# Substitutions in a minibinder against prefoldin subunit alpha

The target is prefoldin subunit alpha from Thermoproteaceae: MSRQDVQRLLEEYQLIGELLSSLQAQHATVAELLEELTTALDGVRLLKGEGGERLVHIGAGLFVKGVFEAKEVLAPLGAGYHAFLDLNNAERILQERIEEYSKLKTSLEENIEKLAERAAQIRQALERLGIR

The starting design is a 93-residue minibinder: GWAEVTRFAISLYREFVPELSPDERRQFGRILRLILSNNLEGFEEAAREAAALARAVSDPDARRGLRRLETSLRELAEARRRAEESARGAIRA

Here is the predicted structure of the unmutated complex.
Amino acid sequence: MSRQDVQRLLEEYQLIGELLSSLQAQHATVAELLEELTTALDGVRLLKGEGGERLVHIGAGLFVKGVFEAKEVLAPLGAGYHAFLDLNNAERILQERIEEYSKLKTSLEENIEKLAERAAQIRQALERLGIR
Amino acid sequence: GWAEVTRFAISLYREFVPELSPDERRQFGRILRLILSNNLEGFEEAAREAAALARAVSDPDARRGLRRLETSLRELAEARRRAEESARGAIRA
């Protein structure tokens, strides 16, 4: 193995480190978005299922009995735009977004795994040559 | 998909890096960073960079691999564009 071969391995190792850092940041963002979307989906489903009465405390031990009725939610559509959606459409769109981001998260994990495997291979090759 | 194109690009880089000049290696590193940005603009730019690098490299096998990468990136960009247009159409209903 030539000196140029070692230099190329070191360059590749540095590049992979940069790529891993970028992918891990993207993964963290996607994981956070998935948590938010899942919480929102749970909320929409609760609103759809909640047709019953609620007691709201108004002070001094007094409660108001009423019916909470939600017909629409204000939902983000992307790029800063929002729209009112009925609960069925909101649920459908949230489910679609969760599926989309779950696939992206899996793809990020696959790429992170393959890059980590390659980094380990390079580290092992460099160790066999006595380079640290 | 994106994951597969990414793995192909990394494998290609590893296979041909011994034959690349320092400038060509840096260009290939930019291509990888653009692919990993995982957005339409990045895929389009990466395809243009792969085409340019394919014209620059002297090894015919490296050139062929980079042309395959360019094709894959353009297909990925087109698929991403159609998905975005389809989603936008669904919102207008």

The site lies mainly on two helical stretches of the target. One carries L15, L19 and L23, the other L104, L108 and L115, and charged and polar residues border these leucines. The binder meets them chiefly with its helices 1 and 2.

All structures and outcomes here are computed, so each verdict describes the quality of a modelled interface, untested by experiment. Each candidate is compared with the parent, meaning the best design so far.

## R25P

R25P brings a predicted loss. In the parent, R25 on binder helix 2 lies against target R8 and forms a salt bridge with target E11. Proline has no charge and lacks the backbone NH used in helical hydrogen bonding. Either could explain why the candidate cannot be placed reliably on the target.

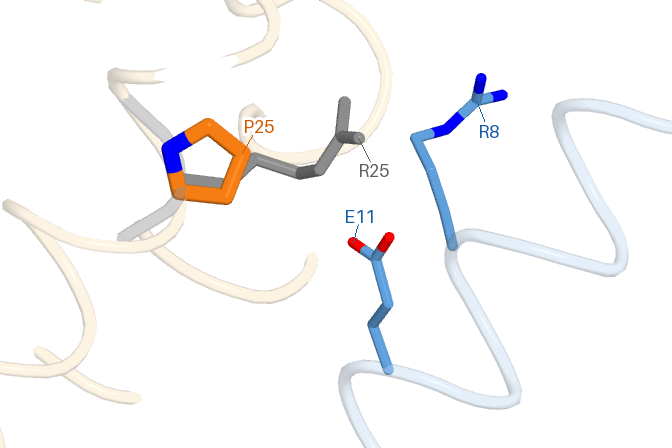
R25P overlaid on the parent's pose, with the old side chain gray, the new one orange, and target R8 and E11 blue. Only one of the repeated predictions is pictured each time, with dashes for its possible hydrogen bonds; the text counts only contacts that most of the models share.

## R14G/L36G

This pair is predicted to be strongly deleterious. Binder R14, on helix 1, rests against the like-charged target R118. Binder L36, on helix 2, covers target L19 and L23 while its backbone hydrogen-bonds to target Q26. Glycine removes both side chains and tends to loosen helices. No dependable binding mode emerges, and the two effects cannot be separated.

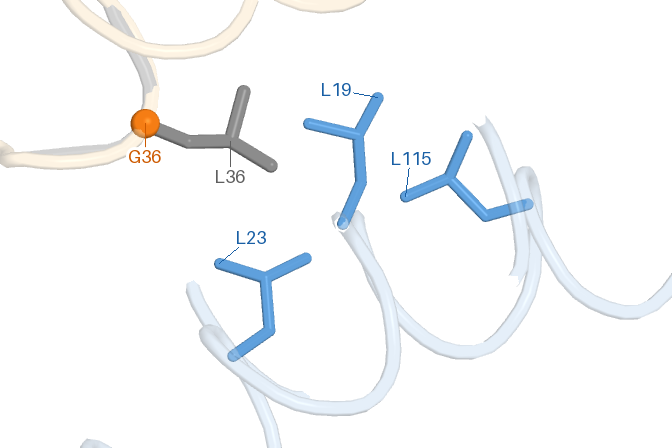
L36G overlaid on the parent's pose, with target L19, L23 and L115.

## L32A

The result for L32A is a predicted loss. L32, on binder helix 2, makes a leucine-to-leucine contact with target L19. Alanine suits a helix but is probably too short to keep that contact, although the candidate's placement is too uncertain to show this.

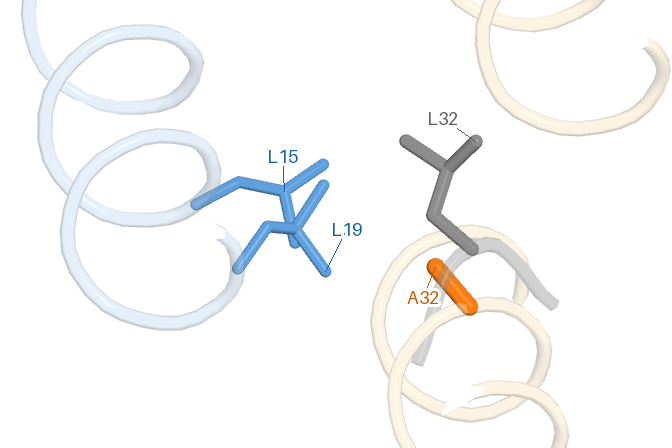
L32A beside target L15 and L19.

## Y13F

Y13F gives a large predicted loss. The parent's tyrosine, on helix 1, lies against target E12 and L15. Phenylalanine lacks only the hydroxyl, yet the modelled complex becomes unreliable. This suggests a polar role for the hydroxyl, perhaps toward target E12, and shows that a conservative substitution can be costly.

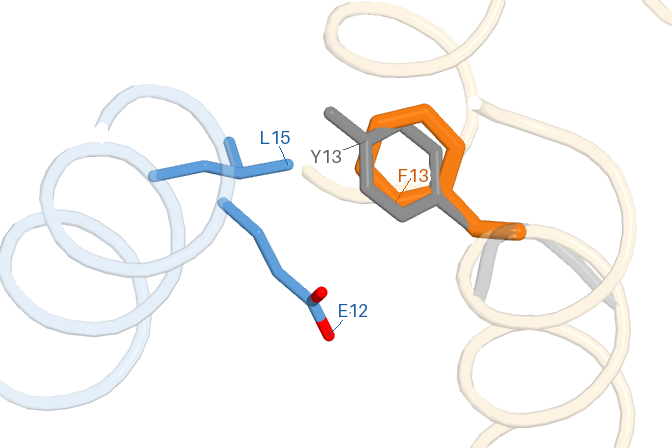
Y13F superimposed on the parent's pose, with target E12 and L15.

## V17N

V17N is predicted to be deleterious. V17, on binder helix 1, only grazes target R8, and the candidate's position is uncertain, so contacts explain little. Asparagine may disturb the binder's own helix or packing.

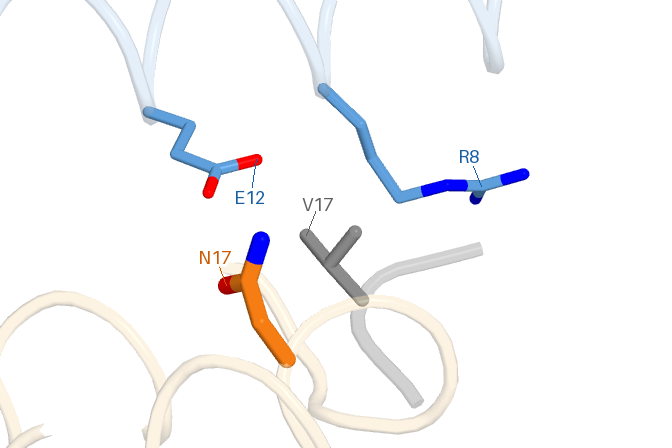
V17N near target R8 and E12.

## W2N

A large predicted loss follows from W2N. The tryptophan, early in binder helix 1, spreads its rings over target L104 and L108. A small polar amide cannot cover as much hydrophobic surface, a likely reason that no convincing complex forms in the model.

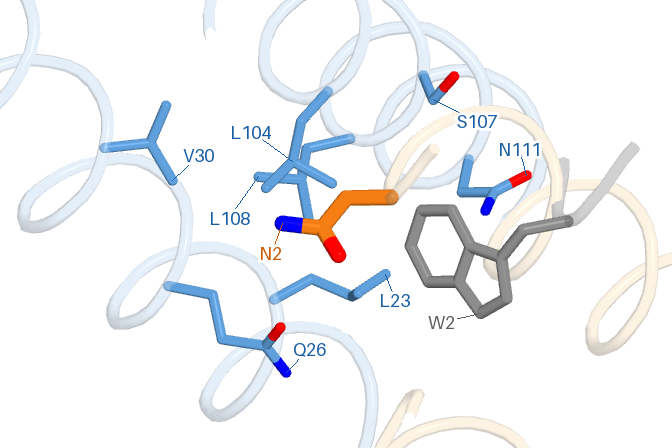
W2N overlaid on the parent's pose, among target residues including Q26, L104 and L108.

## N38F

N38F is predicted to be strongly deleterious. N38 sits in a binder loop and only brushes target Q26, which hardly accounts for so large an effect. The candidate has no trustworthy placement; the bulky ring may crowd the interface or reshape the loop.

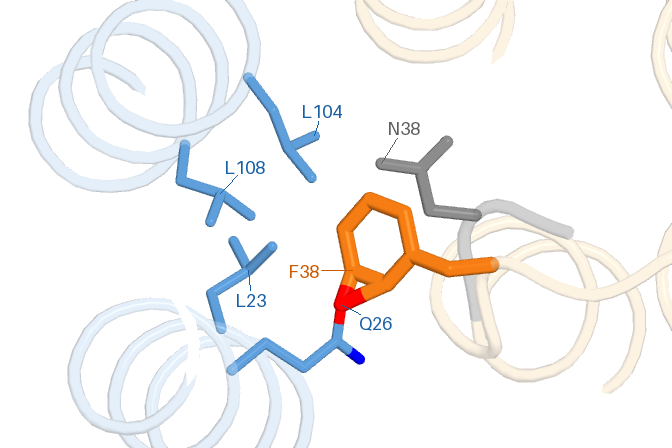
N38F with target L23, Q26, L104 and L108.

## L36W

With L36W, the predicted loss is large. The parent's leucine fits against target L19 and L23, whereas the candidate finds no well-defined fit. Tryptophan is also hydrophobic, so the likely problem is its size and shape.

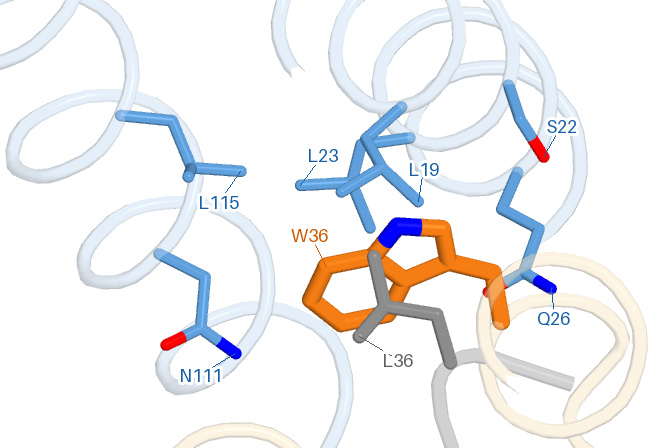
L36W among target residues including L19, L23 and Q26.

## L32A/I91L

Together, these substitutions give a predicted loss. Binder L32 is again shortened where it meets target L19, while I91, on binder helix 4, has only marginal contact with target L77 in the parent. The new complex is uncertain. Since L32A alone is already deleterious in the model, I91L evidently fails to rescue it, but its own effect is unresolved.

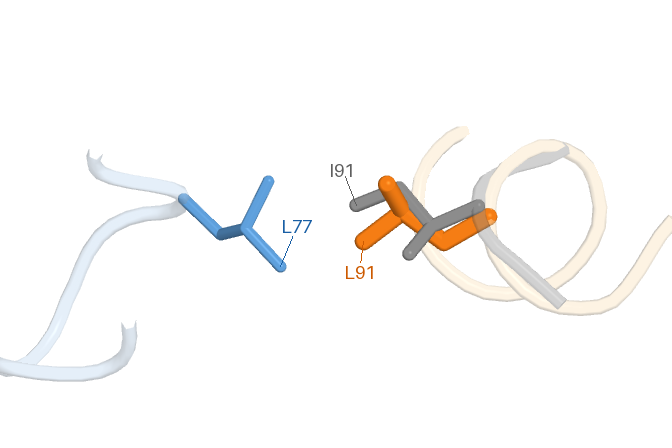
I91L superimposed on the parent's pose, with target L77.

## R7S/P18D

This pair gives a large predicted gain and replaces the starting design as the parent. Both positions are on binder helix 1. R7 forms a salt bridge with target E110, whereas S7 hydrogen-bonds to target K114. P18 scarcely reaches target R8, whereas D18 forms a salt bridge with target R118.

The binder also shifts. Its I10 now meets target N111 and K114, and its S11 hydrogen-bonds to target K114. Binder R14 leaves the like-charged target R118, and binder R25 gives up its bridge to target E11. A less positive helix plausibly suits this basic patch, and removing proline may help the helix too, but neither substitution can be credited alone.

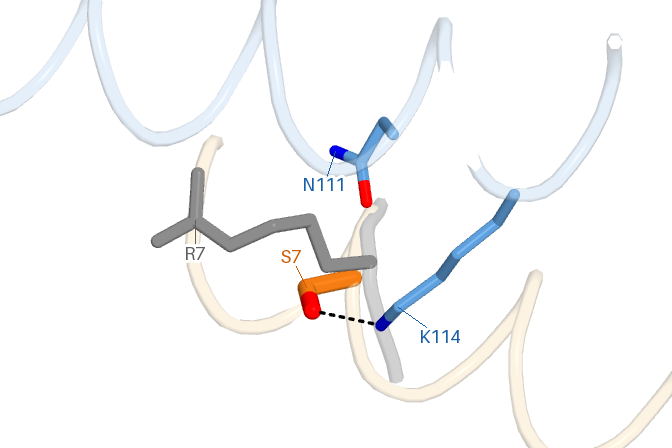
R7S with target N111 and K114, the old binder overlaid on the new pose.

## R14L

R14L is predicted to be beneficial and is carried forward. In the parent, R14 lies against target K114 and forms a salt bridge with target E117. Leucine loses that bridge but contacts both K114 and R118 of the target. Lysine and arginine have long nonpolar stems, which leucine can probably cover without adding positive charge. Meanwhile, binder S7 moves its hydrogen bonding from target K114 to S107 and N111, and binder I10 loses contact with target K114.

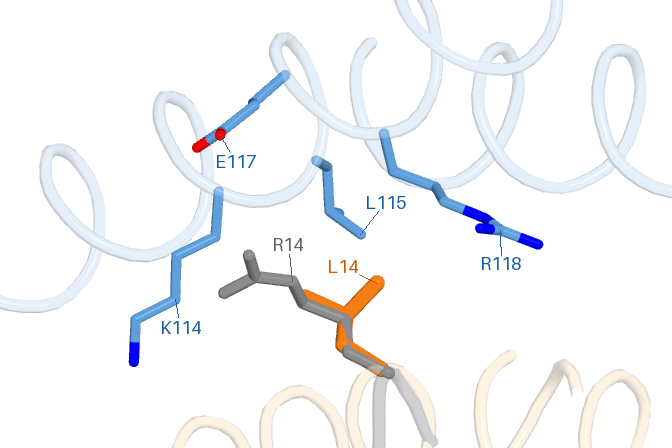
R14L with target K114, L115, E117 and R118.

## L14M/A90L

The combination is predicted to be strongly deleterious, so the parent stays. Binder M14 keeps the contact with target R118 but not K114. On binder helix 4, A90's backbone hydrogen bond to target Y81 gives way to a contact between L90 and target L77. Binder S7 also loses its bond to target S107. Either substitution, or both, could be responsible.

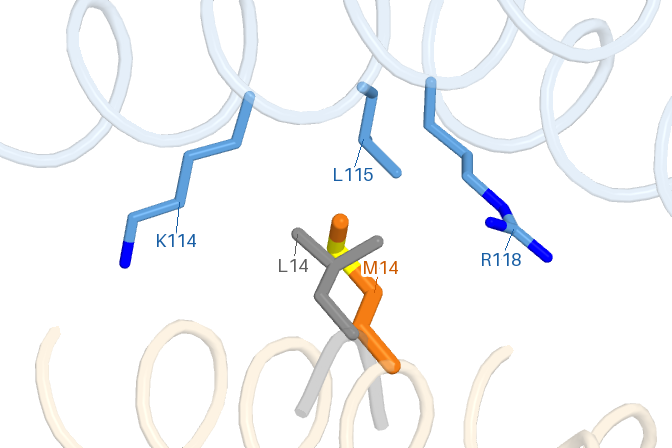
L14M beside target K114, L115 and R118.

## W2S

W2S produces a predicted loss. The parent's tryptophan rests on target Q26, L104 and L108, while serine makes no consistent contact. Taken with W2N, this suggests that small polar side chains cannot replace the broad ring surface in either parent.

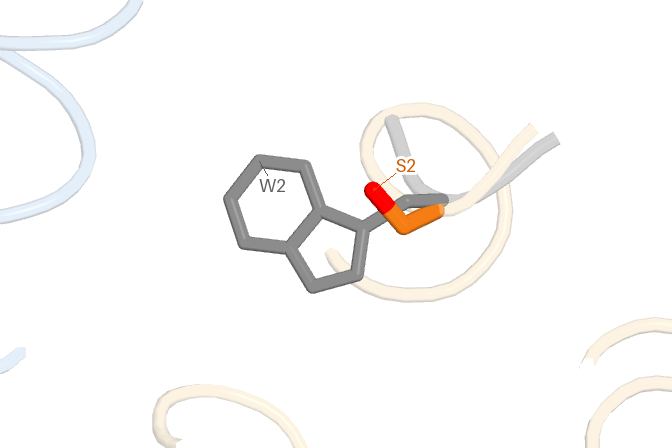
W2S with the old binder overlaid on the new pose and no target residue near enough to draw.

## I10M

I10M is predicted to be deleterious. I10, on binder helix 1, contacts target N111 and L115; methionine keeps both and also reaches target L23. The contacts therefore do not explain the loss. One possibility is that flexible methionine costs more to hold in place than branched isoleucine.

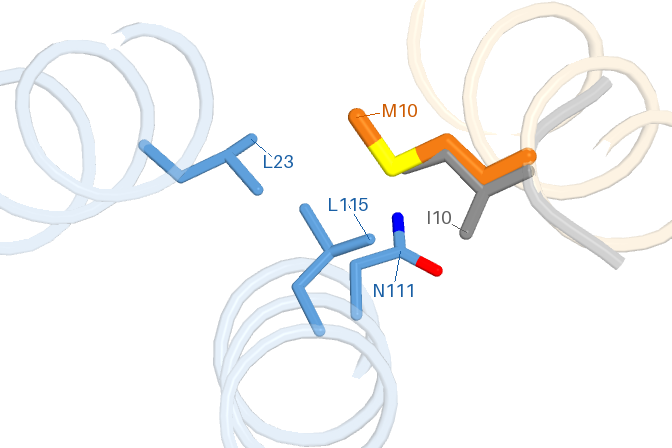
I10M with target L23, N111 and L115.

## S11D

S11D brings a predicted gain and joins the parent. On binder helix 1, serine's hydrogen bond to target K114 becomes a salt bridge from aspartate. The partner is unchanged, so the added charge attraction is the likely benefit.

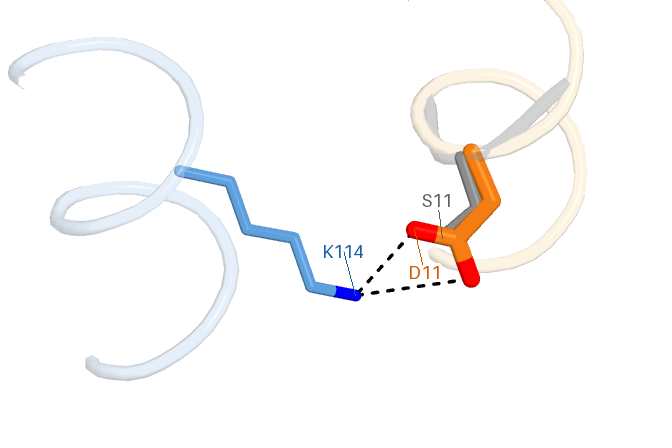
S11D beside target K114.

## N38E

N38E is predicted to be neutral and is not kept. Both side chains only skim target Q26 from the binder's loop. Binder L36 loses its backbone hydrogen bond to that glutamine with no evident net cost. Position 38 may tolerate polar residues better than phenylalanine, though the two substitutions have different parents.

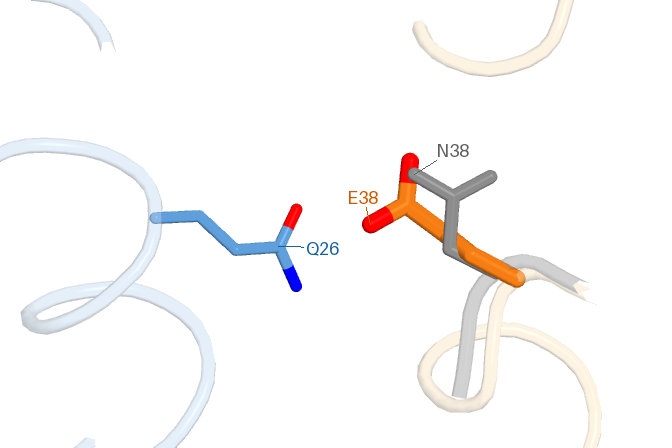
N38E beside target Q26.

## The design with R7S/S11D/R14L/P18D

The best design of the series, a large predicted gain over the start, is: GWAEVTSFAIDLYLEFVDELSPDERRQFGRILRLILSNNLEGFEEAAREAAALARAVSDPDARRGLRRLETSLRELAEARRRAEESARGAIRA

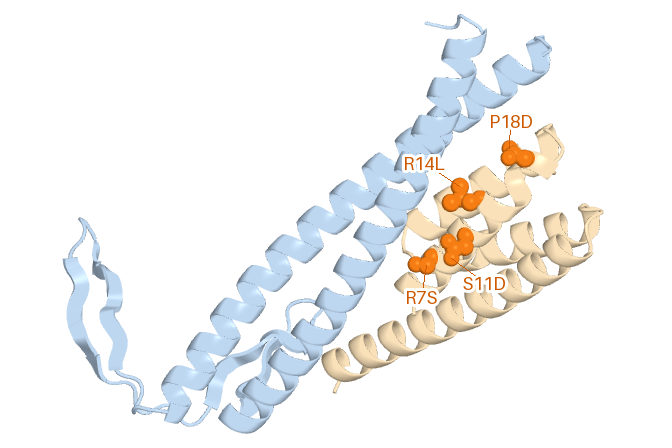
The whole final complex, with the target pale blue, the binder pale orange and side chains that differ from the start as orange spheres.

## What the target wants from a binder

The predictions favor well-fitted hydrophobic side chains over the target's leucines: binder W2 on target L104 and L108, binder I10 on target L115, binder L32 on target L19, and binder L36 on target L19 and L23. They also favor tyrosine at binder position 13, which in the final model lies against target L15 and hydrogen-bonds to target E12.

Opposite target K114 and R118, they favor aspartates at binder positions 11 and 18, with leucine at 14 between them. Binder S7 supplies hydrogen bonds to target S107 and N111, though its benefit is not separated from that of binder D18. On binder helix 2 the charges are reversed, with R26 and R33 bridging to target E11 and E18, although no candidate tests those arginines.

The predictions disfavor shrinking binder W2 or L32, enlarging L36 and removing the Y13 hydroxyl. They also argue against methionine at binder position 10, asparagine at 17, proline at 25 and phenylalanine at 38, and against the pairs R14G/L36G and L14M/A90L.